The target is a putative nucleotidyltransferase from Archaea.

Target sequence: MEEIDEADSLAVDTNAIIEVLDNAPVTAAVLYGSHARGDATADSDVDLAVVFDDSLGSVETTQARLGLIERLTARLGTDDIDVVPLARTHATLRREIYDDGIVLYGSPDALPAMDDPSPAADQMAAFDELLTEIERVV

Starting minibinder sequence: SSKIDKYIDLLEENIKIMEELAEKVKDKEEKIRLAKLQIRNYELAQKLVKKKGGNLTERDKRLVKTSKRVIADAKKYIKKQEENQ

A model of the two together, with the target as the first chain:
């Protein structure tokens, strides 16, 4: 996993991303995908994996995530932005993030271990909360 | 992307995580709970795709097709497990 010094060579405006992240309830963030690998095209998403503050519940995390996407969209001038909570990534995606990713915010120590899944009951409660919130607003 | 598309994206992320969890969960009660959550997730995804109206993407079409199969299978599984209790 690469550090922020490598980020200075990237085409995406990492300083703008960091500024937005610094005003969000985020402990750490990792740029991954084609932008982090250096093979992005004009249609490529800016892919961020984010560690949200552990005080947030599932609904709060979803709201913070959507708010972060909106602010990044406005700041970077593109809709091609994807933000995923790192704690909720599946194994295949998590390995990609850890293999190719560049830490833009926080430190590598703030990242969960690659093989540190939450208990099944906690994951199911998070699904319940998220589905309930979406059902309320749609 | 529209707001509806962002919600559909979230529900697709849930699908991937739920599938991985389904492979790991061994407890019968947890399997039933997960199946019920999968049904809710897919039914909500169907509702959101329907709200988009015309010009459905290939993602939207695949999601609706898959949802019909998964919902049917999950309901059958739940019914079978409840009969055995």
């Amino acid at each position: 996993m690469e550090e922020i010094d490598e980020a200075d060579s990237l085409a995406v405006d990492t300083n703008a991303i960091i500024e937005v992240l610094d005003n969000a309830p985020v402990t750490a963030a990792v740029l991954y995908g084609s932008h982090a690998r250096g093979d992005a095209t004009a249609d490529s998403d800016v892919d961020l994996a984010v560690v949200f503050d552990d005080s947030l519940g599932s609904v709060e995390t979803t709201q913070a995530r959507l708010g972060l996407i909106e602010r990044l969209t406005a700041r970077l001038g593109t809709d091609d932005i994807d933000v995923v909570p790192l704690a909720r990534t599946h194994a295949t995606l998590r390995r990609e993030i850890y293999d190719d990713g560049i830490v833009l915010y926080g430190s590598p120590d703030a990242l969960p271990a690659m093989d540190d899944p939450s208990p099944a009951a906690d994951q199911m409660a998070a699904f319940d909360e998220l589905l309930t919130e979406i059902e309320r607003v749609v | 992307s529209s707001k509806i598309d962002k919600y559909i994206d979230l529900l697709e992320e849930n699908i991937k995580i739920m599938e991985e969890l389904a492979e790991k969960v061994k407890d019968k009660e947890e399997k039933i709970r997960l199946a019920k959550l999968q049904i809710r997730n897919y039914e909500l995804a169907q509702k959101l795709v329907k709200k988009k109206g015309g010009n459905l993407t290939e993602r939207d079409k695949r999601l609706v097709k898959t949802s019909k199969r998964v919902i049917a299978d999950a309901k059958k599984y739940i019914k079978k497990q409840e009969e055995n209790q």

Every structure and every effect on binding described here comes from a computational prediction, not from a measurement.

## Step 1: N14F and L37I

Under the binder edits N14F and L37I, predicted binding to the target is far worse. In the starting design, N14 on the binder's first helix hydrogen-bonds to target R88 and touches target F127, while L37 on its second helix rests against target M124, F127 and D128. The variant cannot be placed reliably. A bulky ring replacing a small polar group may be responsible, but so may the change at 37. The starting design remains the baseline.

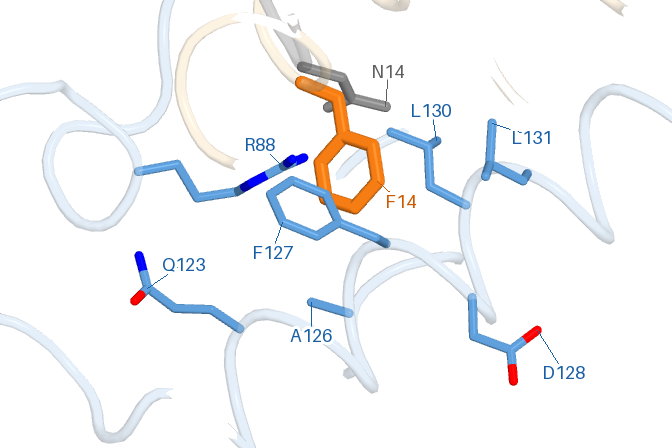
N14F near target R88, F127 and L131, with the variant laid onto the earlier pose; in the close-ups, old side chains are gray, new ones orange and target residues blue. Throughout, dashed lines are the polar contacts of just the one model drawn; the text counts only contacts that most of the models share.

## Step 2: E13V and I17D

Owing to E13V and I17D, the modelled complex strengthens. E13 forms a salt bridge with target R65 but lies near the like-charged target D82. V13 instead lies against target T62, R65 and L66, and D17 takes over the salt bridge while keeping isoleucine's contact with target F127. Binder L10 shifts onto target T62, Q63 and I134, though N14 loses its bond to target R88.

Moving the acid one helical turn plausibly relieves repulsion and frees position 13 for nonpolar contact. Both edits enter the baseline.

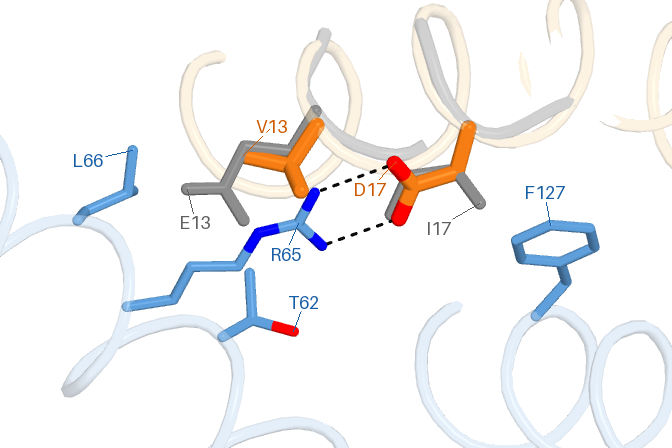
E13V and I17D with target T62, R65, L66 and F127, the old binder laid onto the new pose.

## Step 3: L10N and L34V

Under L10N and L34V, the predicted affinity moves downward. L10 nestles among target T62, Q63, L130 and I134, whereas the polar N10 only grazes target L130. The shorter V34 keeps target M124 but no longer reaches F127, and binder V13 loses target T62 and L66. Lost nonpolar contact on both helices is the likely cause, and neither edit is kept.

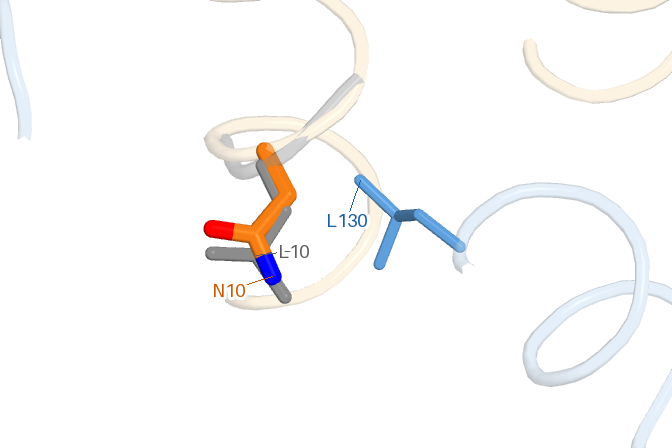
L10N beside target L130, the old binder laid onto the new pose.

## Step 4: K16R

The K16R variant brings no predicted gain and no loss. K16 forms a salt bridge with target D82, while arginine, despite having the same charge, finds no lasting partner. That bridge therefore seems to contribute little. The baseline keeps K16.

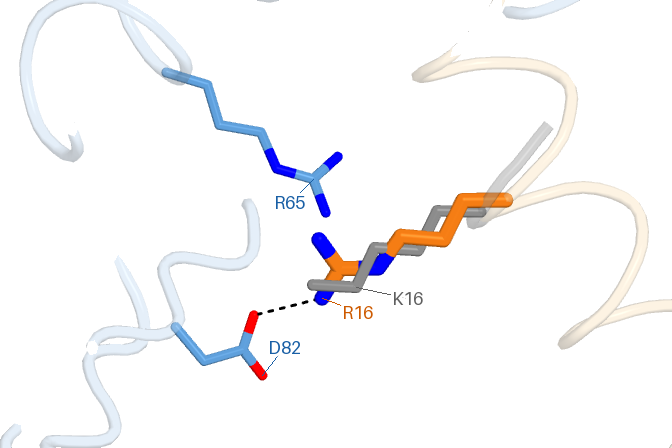
K16R with target R65 and D82.

## Step 5: V13A and N14Q

With V13A and N14Q, the computed affinity is roughly maintained. A13 gives up valine's contact with target T62 and only brushes R65 and L66. The longer Q14 stays against target F127 and L130 and adds a hydrogen bond to the F127 backbone. A small loss and a small gain may cancel, or neither may matter much. The baseline is unchanged.

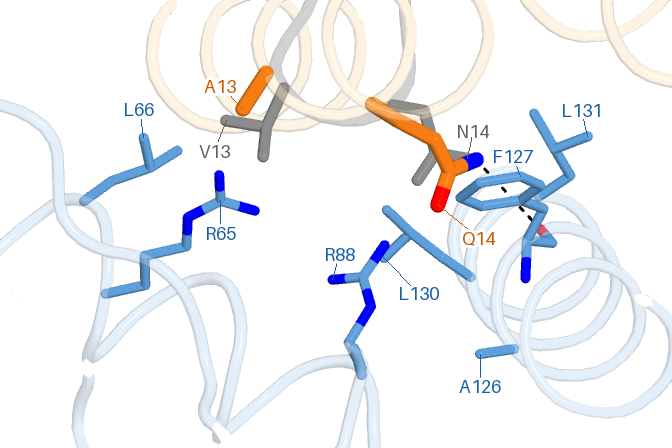
V13A and N14Q among target R65, L66, F127 and L130.

## Step 6: Y7M and L34M

The variant with Y7M and L34M should bind the target more tightly than the baseline. On the first helix, M7 keeps tyrosine's contacts with target I134 and V138 but drops V137. On the second, M34 meets target M124 and F127 just as leucine does. Flexible methionines may fit these nonpolar surfaces more comfortably, but the contacts do not explain the gain or show which edit supplies it. Both are carried forward.

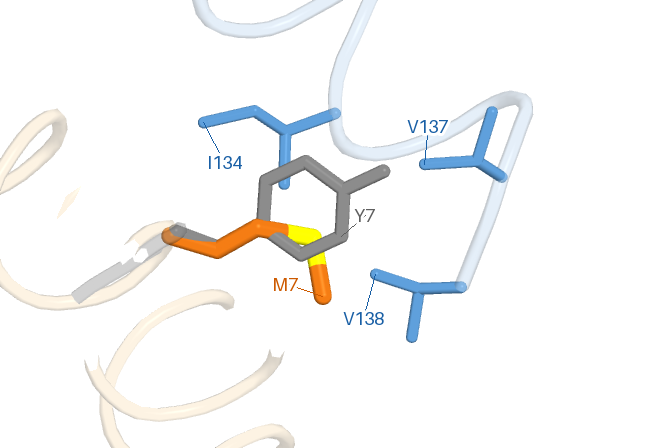
Y7M with target I134, V137 and V138.

## Step 7: K24E

Under K24E, binding is predicted to be better. Lysine at this first-helix position leans on H90 in a target loop. Glutamate keeps that contact and adds a hydrogen bond to target T92. A carboxylate is a good acceptor for a threonine hydroxyl, so the new bond is a likely source of the gain. E24 joins the baseline.

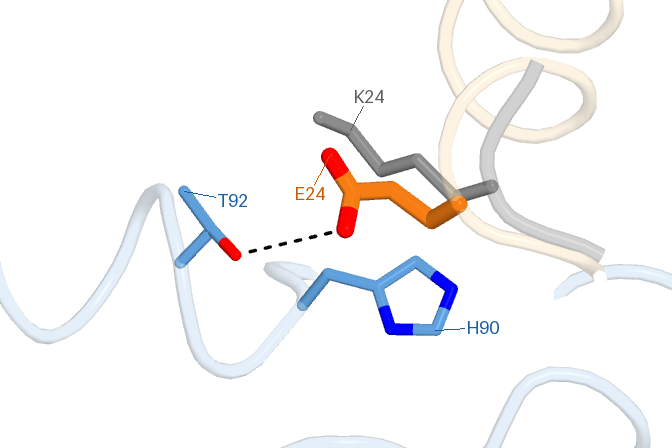
K24E with target H90 and T92.

## Step 8: L10M and R33Y

Owing to L10M and R33Y, the predicted complex weakens greatly. M10 keeps target L130 but trades T62, Q63 and I134 for R65 and L66. Binder V13 loses target T62 and L66, and D17 loses its salt bridge to target R65. Y33 stays on target M124 and gains a hydrogen bond to D128, which apparently cannot offset the disturbance along the first helix. Both edits are discarded.

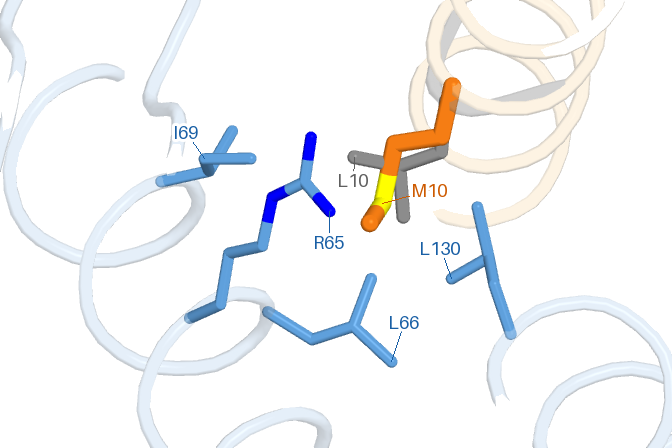
L10M with target R65, L66, I69 and L130, the old binder laid onto the new pose.

## Step 9: N14Q and R33E

Under N14Q and R33E, the modelled affinity hardly moves. By now N14 already bonds to the backbone of target F127 and touches F127 and L130, and glutamine does the same. E33 touches target M124 as arginine does, suggesting that this contact depends little on charge. The baseline stands.

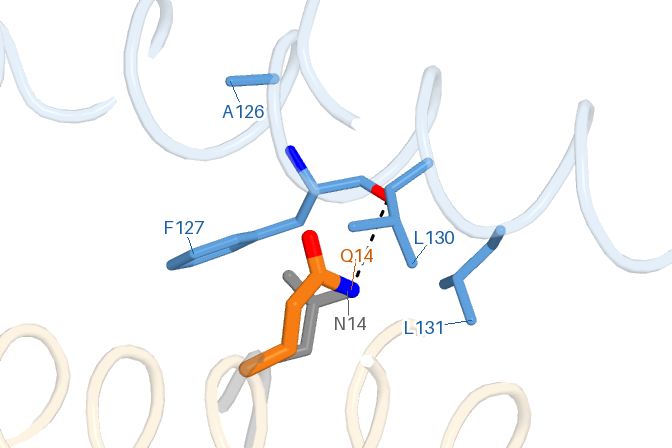
N14Q with target A126, F127, L130 and L131.

## Step 10: N14F and R40E

The variant with N14F and R40E is expected to bind far worse, and it settles into no reliable position on the target. Phenylalanine cannot make N14's side-chain hydrogen bond to the target F127 backbone. R40, on the second helix, forms salt bridges with target D128 and E135, hydrogen-bonds to T132 and lies along L131, so glutamate would put a negative charge between acids. Either edit could be enough to cause the loss, and neither is kept.

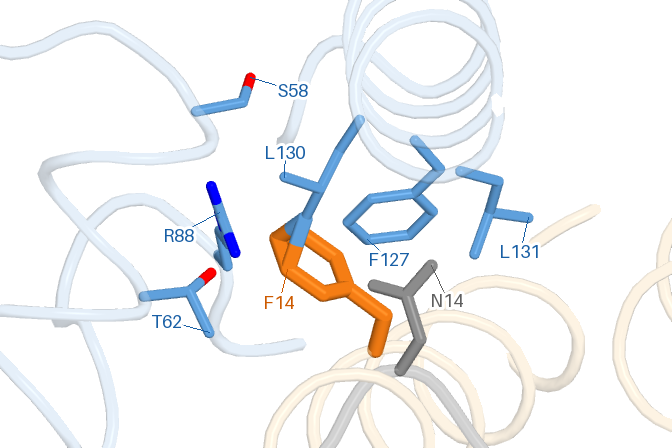
N14F among target T62, R88, F127 and L130.

## Step 11: E30G and L37A

With E30G and L37A, the predicted affinity decreases. E30 and L37 both cover target M124, and L37 also meets target D128. Their small replacements make only faint contact, and binder M34 loses target F127. Trimming these side chains probably leaves the target helix poorly covered, and glycine may also loosen the binder's own helix. The baseline stays.

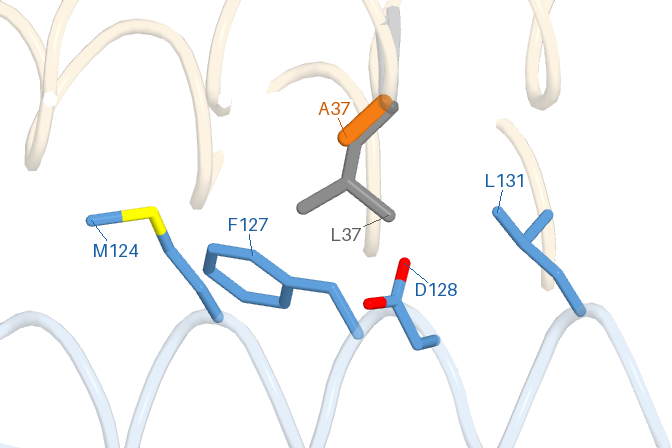
L37A with target M124, F127, D128 and L131.

## Step 12: L10I and E30D

The variant with L10I and E30D should bind much less tightly than the baseline. I10 retains target T62 and L130 but loses Q63 and I134, and binder N14 loses its bond to the target F127 backbone. D30 still touches target M124. Isoleucine branches closer to the backbone than leucine and may fit this site poorly, although D30 could share the blame. Both edits are dropped.

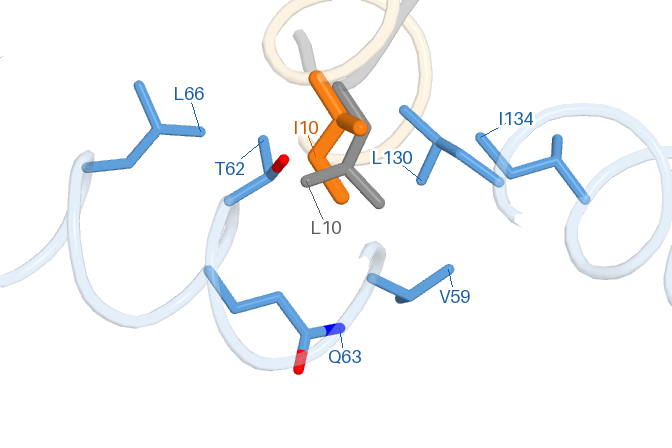
L10I among target T62, Q63, L130 and I134.

## Step 13: D17E and M18W

Under D17E and M18W, computed binding is far worse. E17 preserves the salt bridge to target R65, and both new residues still touch target F127, but binder N14 loses its bond to that residue's backbone. The larger side chains may crowd the area, though the contacts alone hardly account for so large a drop. The baseline keeps D17 and M18.

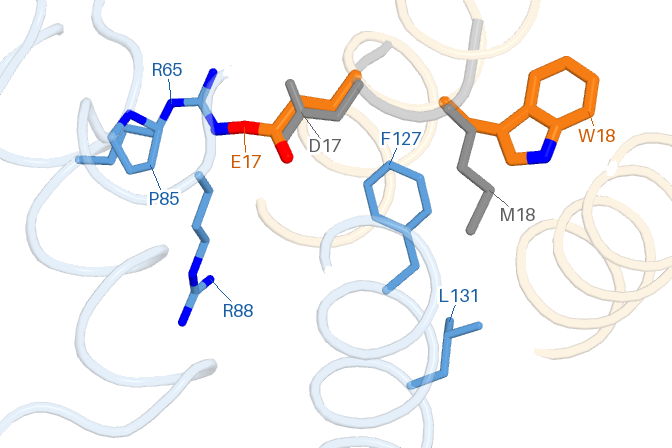
D17E and M18W with target R65, R88, F127 and L131.

## Step 14: M18L and K51Y

With M18L and K51Y, the modelled complex stays about as strong as before. L18 takes methionine's place against target F127, while Y51 has only a fringe contact with target V138, which lysine rests against. Binder L21 and M34 lose target F127, and R40 loses its bond to target T132, at no evident net cost. Neither edit is adopted.

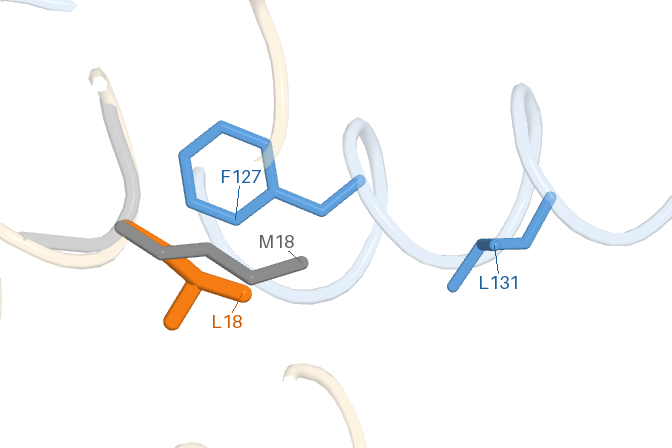
M18L with target F127 and L131.

## Step 15: R40A and K47L

Under R40A and K47L, the predicted affinity moves sharply downward, and no dependable binding arrangement emerges. Alanine cannot supply R40's salt bridges to target D128 and E135 or its hydrogen bond to T132. K47 only skims target V138, so losing the arginine is the likelier cause, though no variant tests that alone. The baseline is retained.

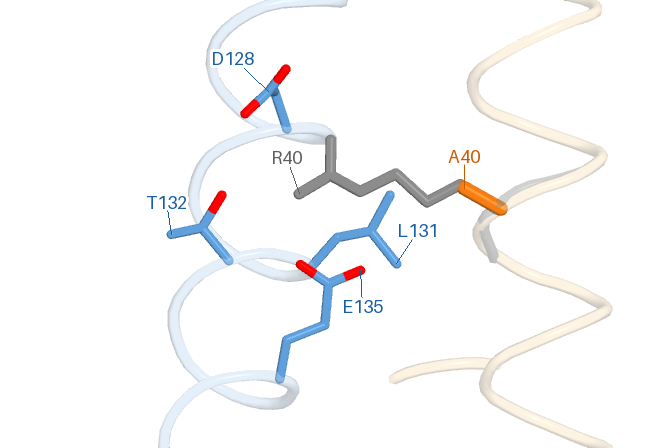
R40A with target D128, L131, T132 and E135, the variant laid onto the earlier pose.

## Step 16: N41F and L48I

The variant with N41F and L48I shows neither gain nor loss in predicted binding. F41 keeps asparagine's contact with target L131 and adds F127, while I48 meets target V138 as leucine does. Binder N14 gains hydrogen bonds to target T62 and R88, but L10 loses target Q63 and L130, and L11 loses target I134. These shifts may offset each other, and the baseline is unchanged.

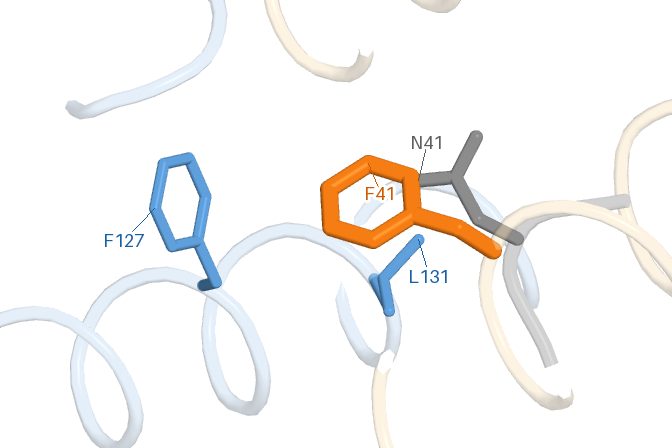
N41F with target F127 and L131.

## The final design

The best design carries Y7M, E13V, I17D, K24E and L34M. It is predicted to bind far better than the start, with a confidently modelled interface.

Final sequence: SSKIDKMIDLLEVNIKDMEELAEEVKDKEEKIRMAKLQIRNYELAQKLVKKKGGNLTERDKRLVKTSKRVIADAKKYIKKQEENQ

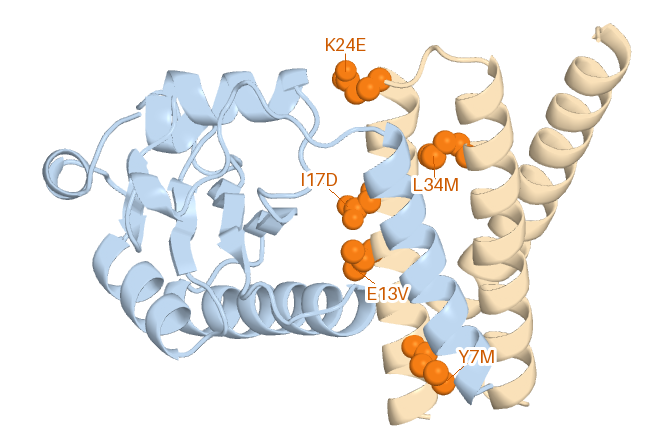
The whole final complex, with the target pale blue, the binder pale orange and side chains that differ from the start as orange spheres.

## What this target wants

The predictions favor two binder helices covering the nonpolar face of the target from M124 through F127, L130, L131 and I134 to V138. On the binder, that means methionines at 7 and 34, leucine at 10, and side chains large enough to reach the target at 30 and 37. Around this core, they favor a small nonpolar residue at 13, aspartate at 17 for target R65, glutamate at 24 for target T92, and arginine at 40 for target D128 and E135. Binder position 14 suits an amide, either asparagine or glutamine, while 16, 33, 41, 48 and 51 each tolerate a substitution.

The predictions disfavor replacing binder L10, even with isoleucine or methionine, putting phenylalanine at 14, removing R40, enlarging 17 and 18 together, or trimming 30 and 37 together. Each warning comes from paired edits, so the responsibility of any single residue remains an inference.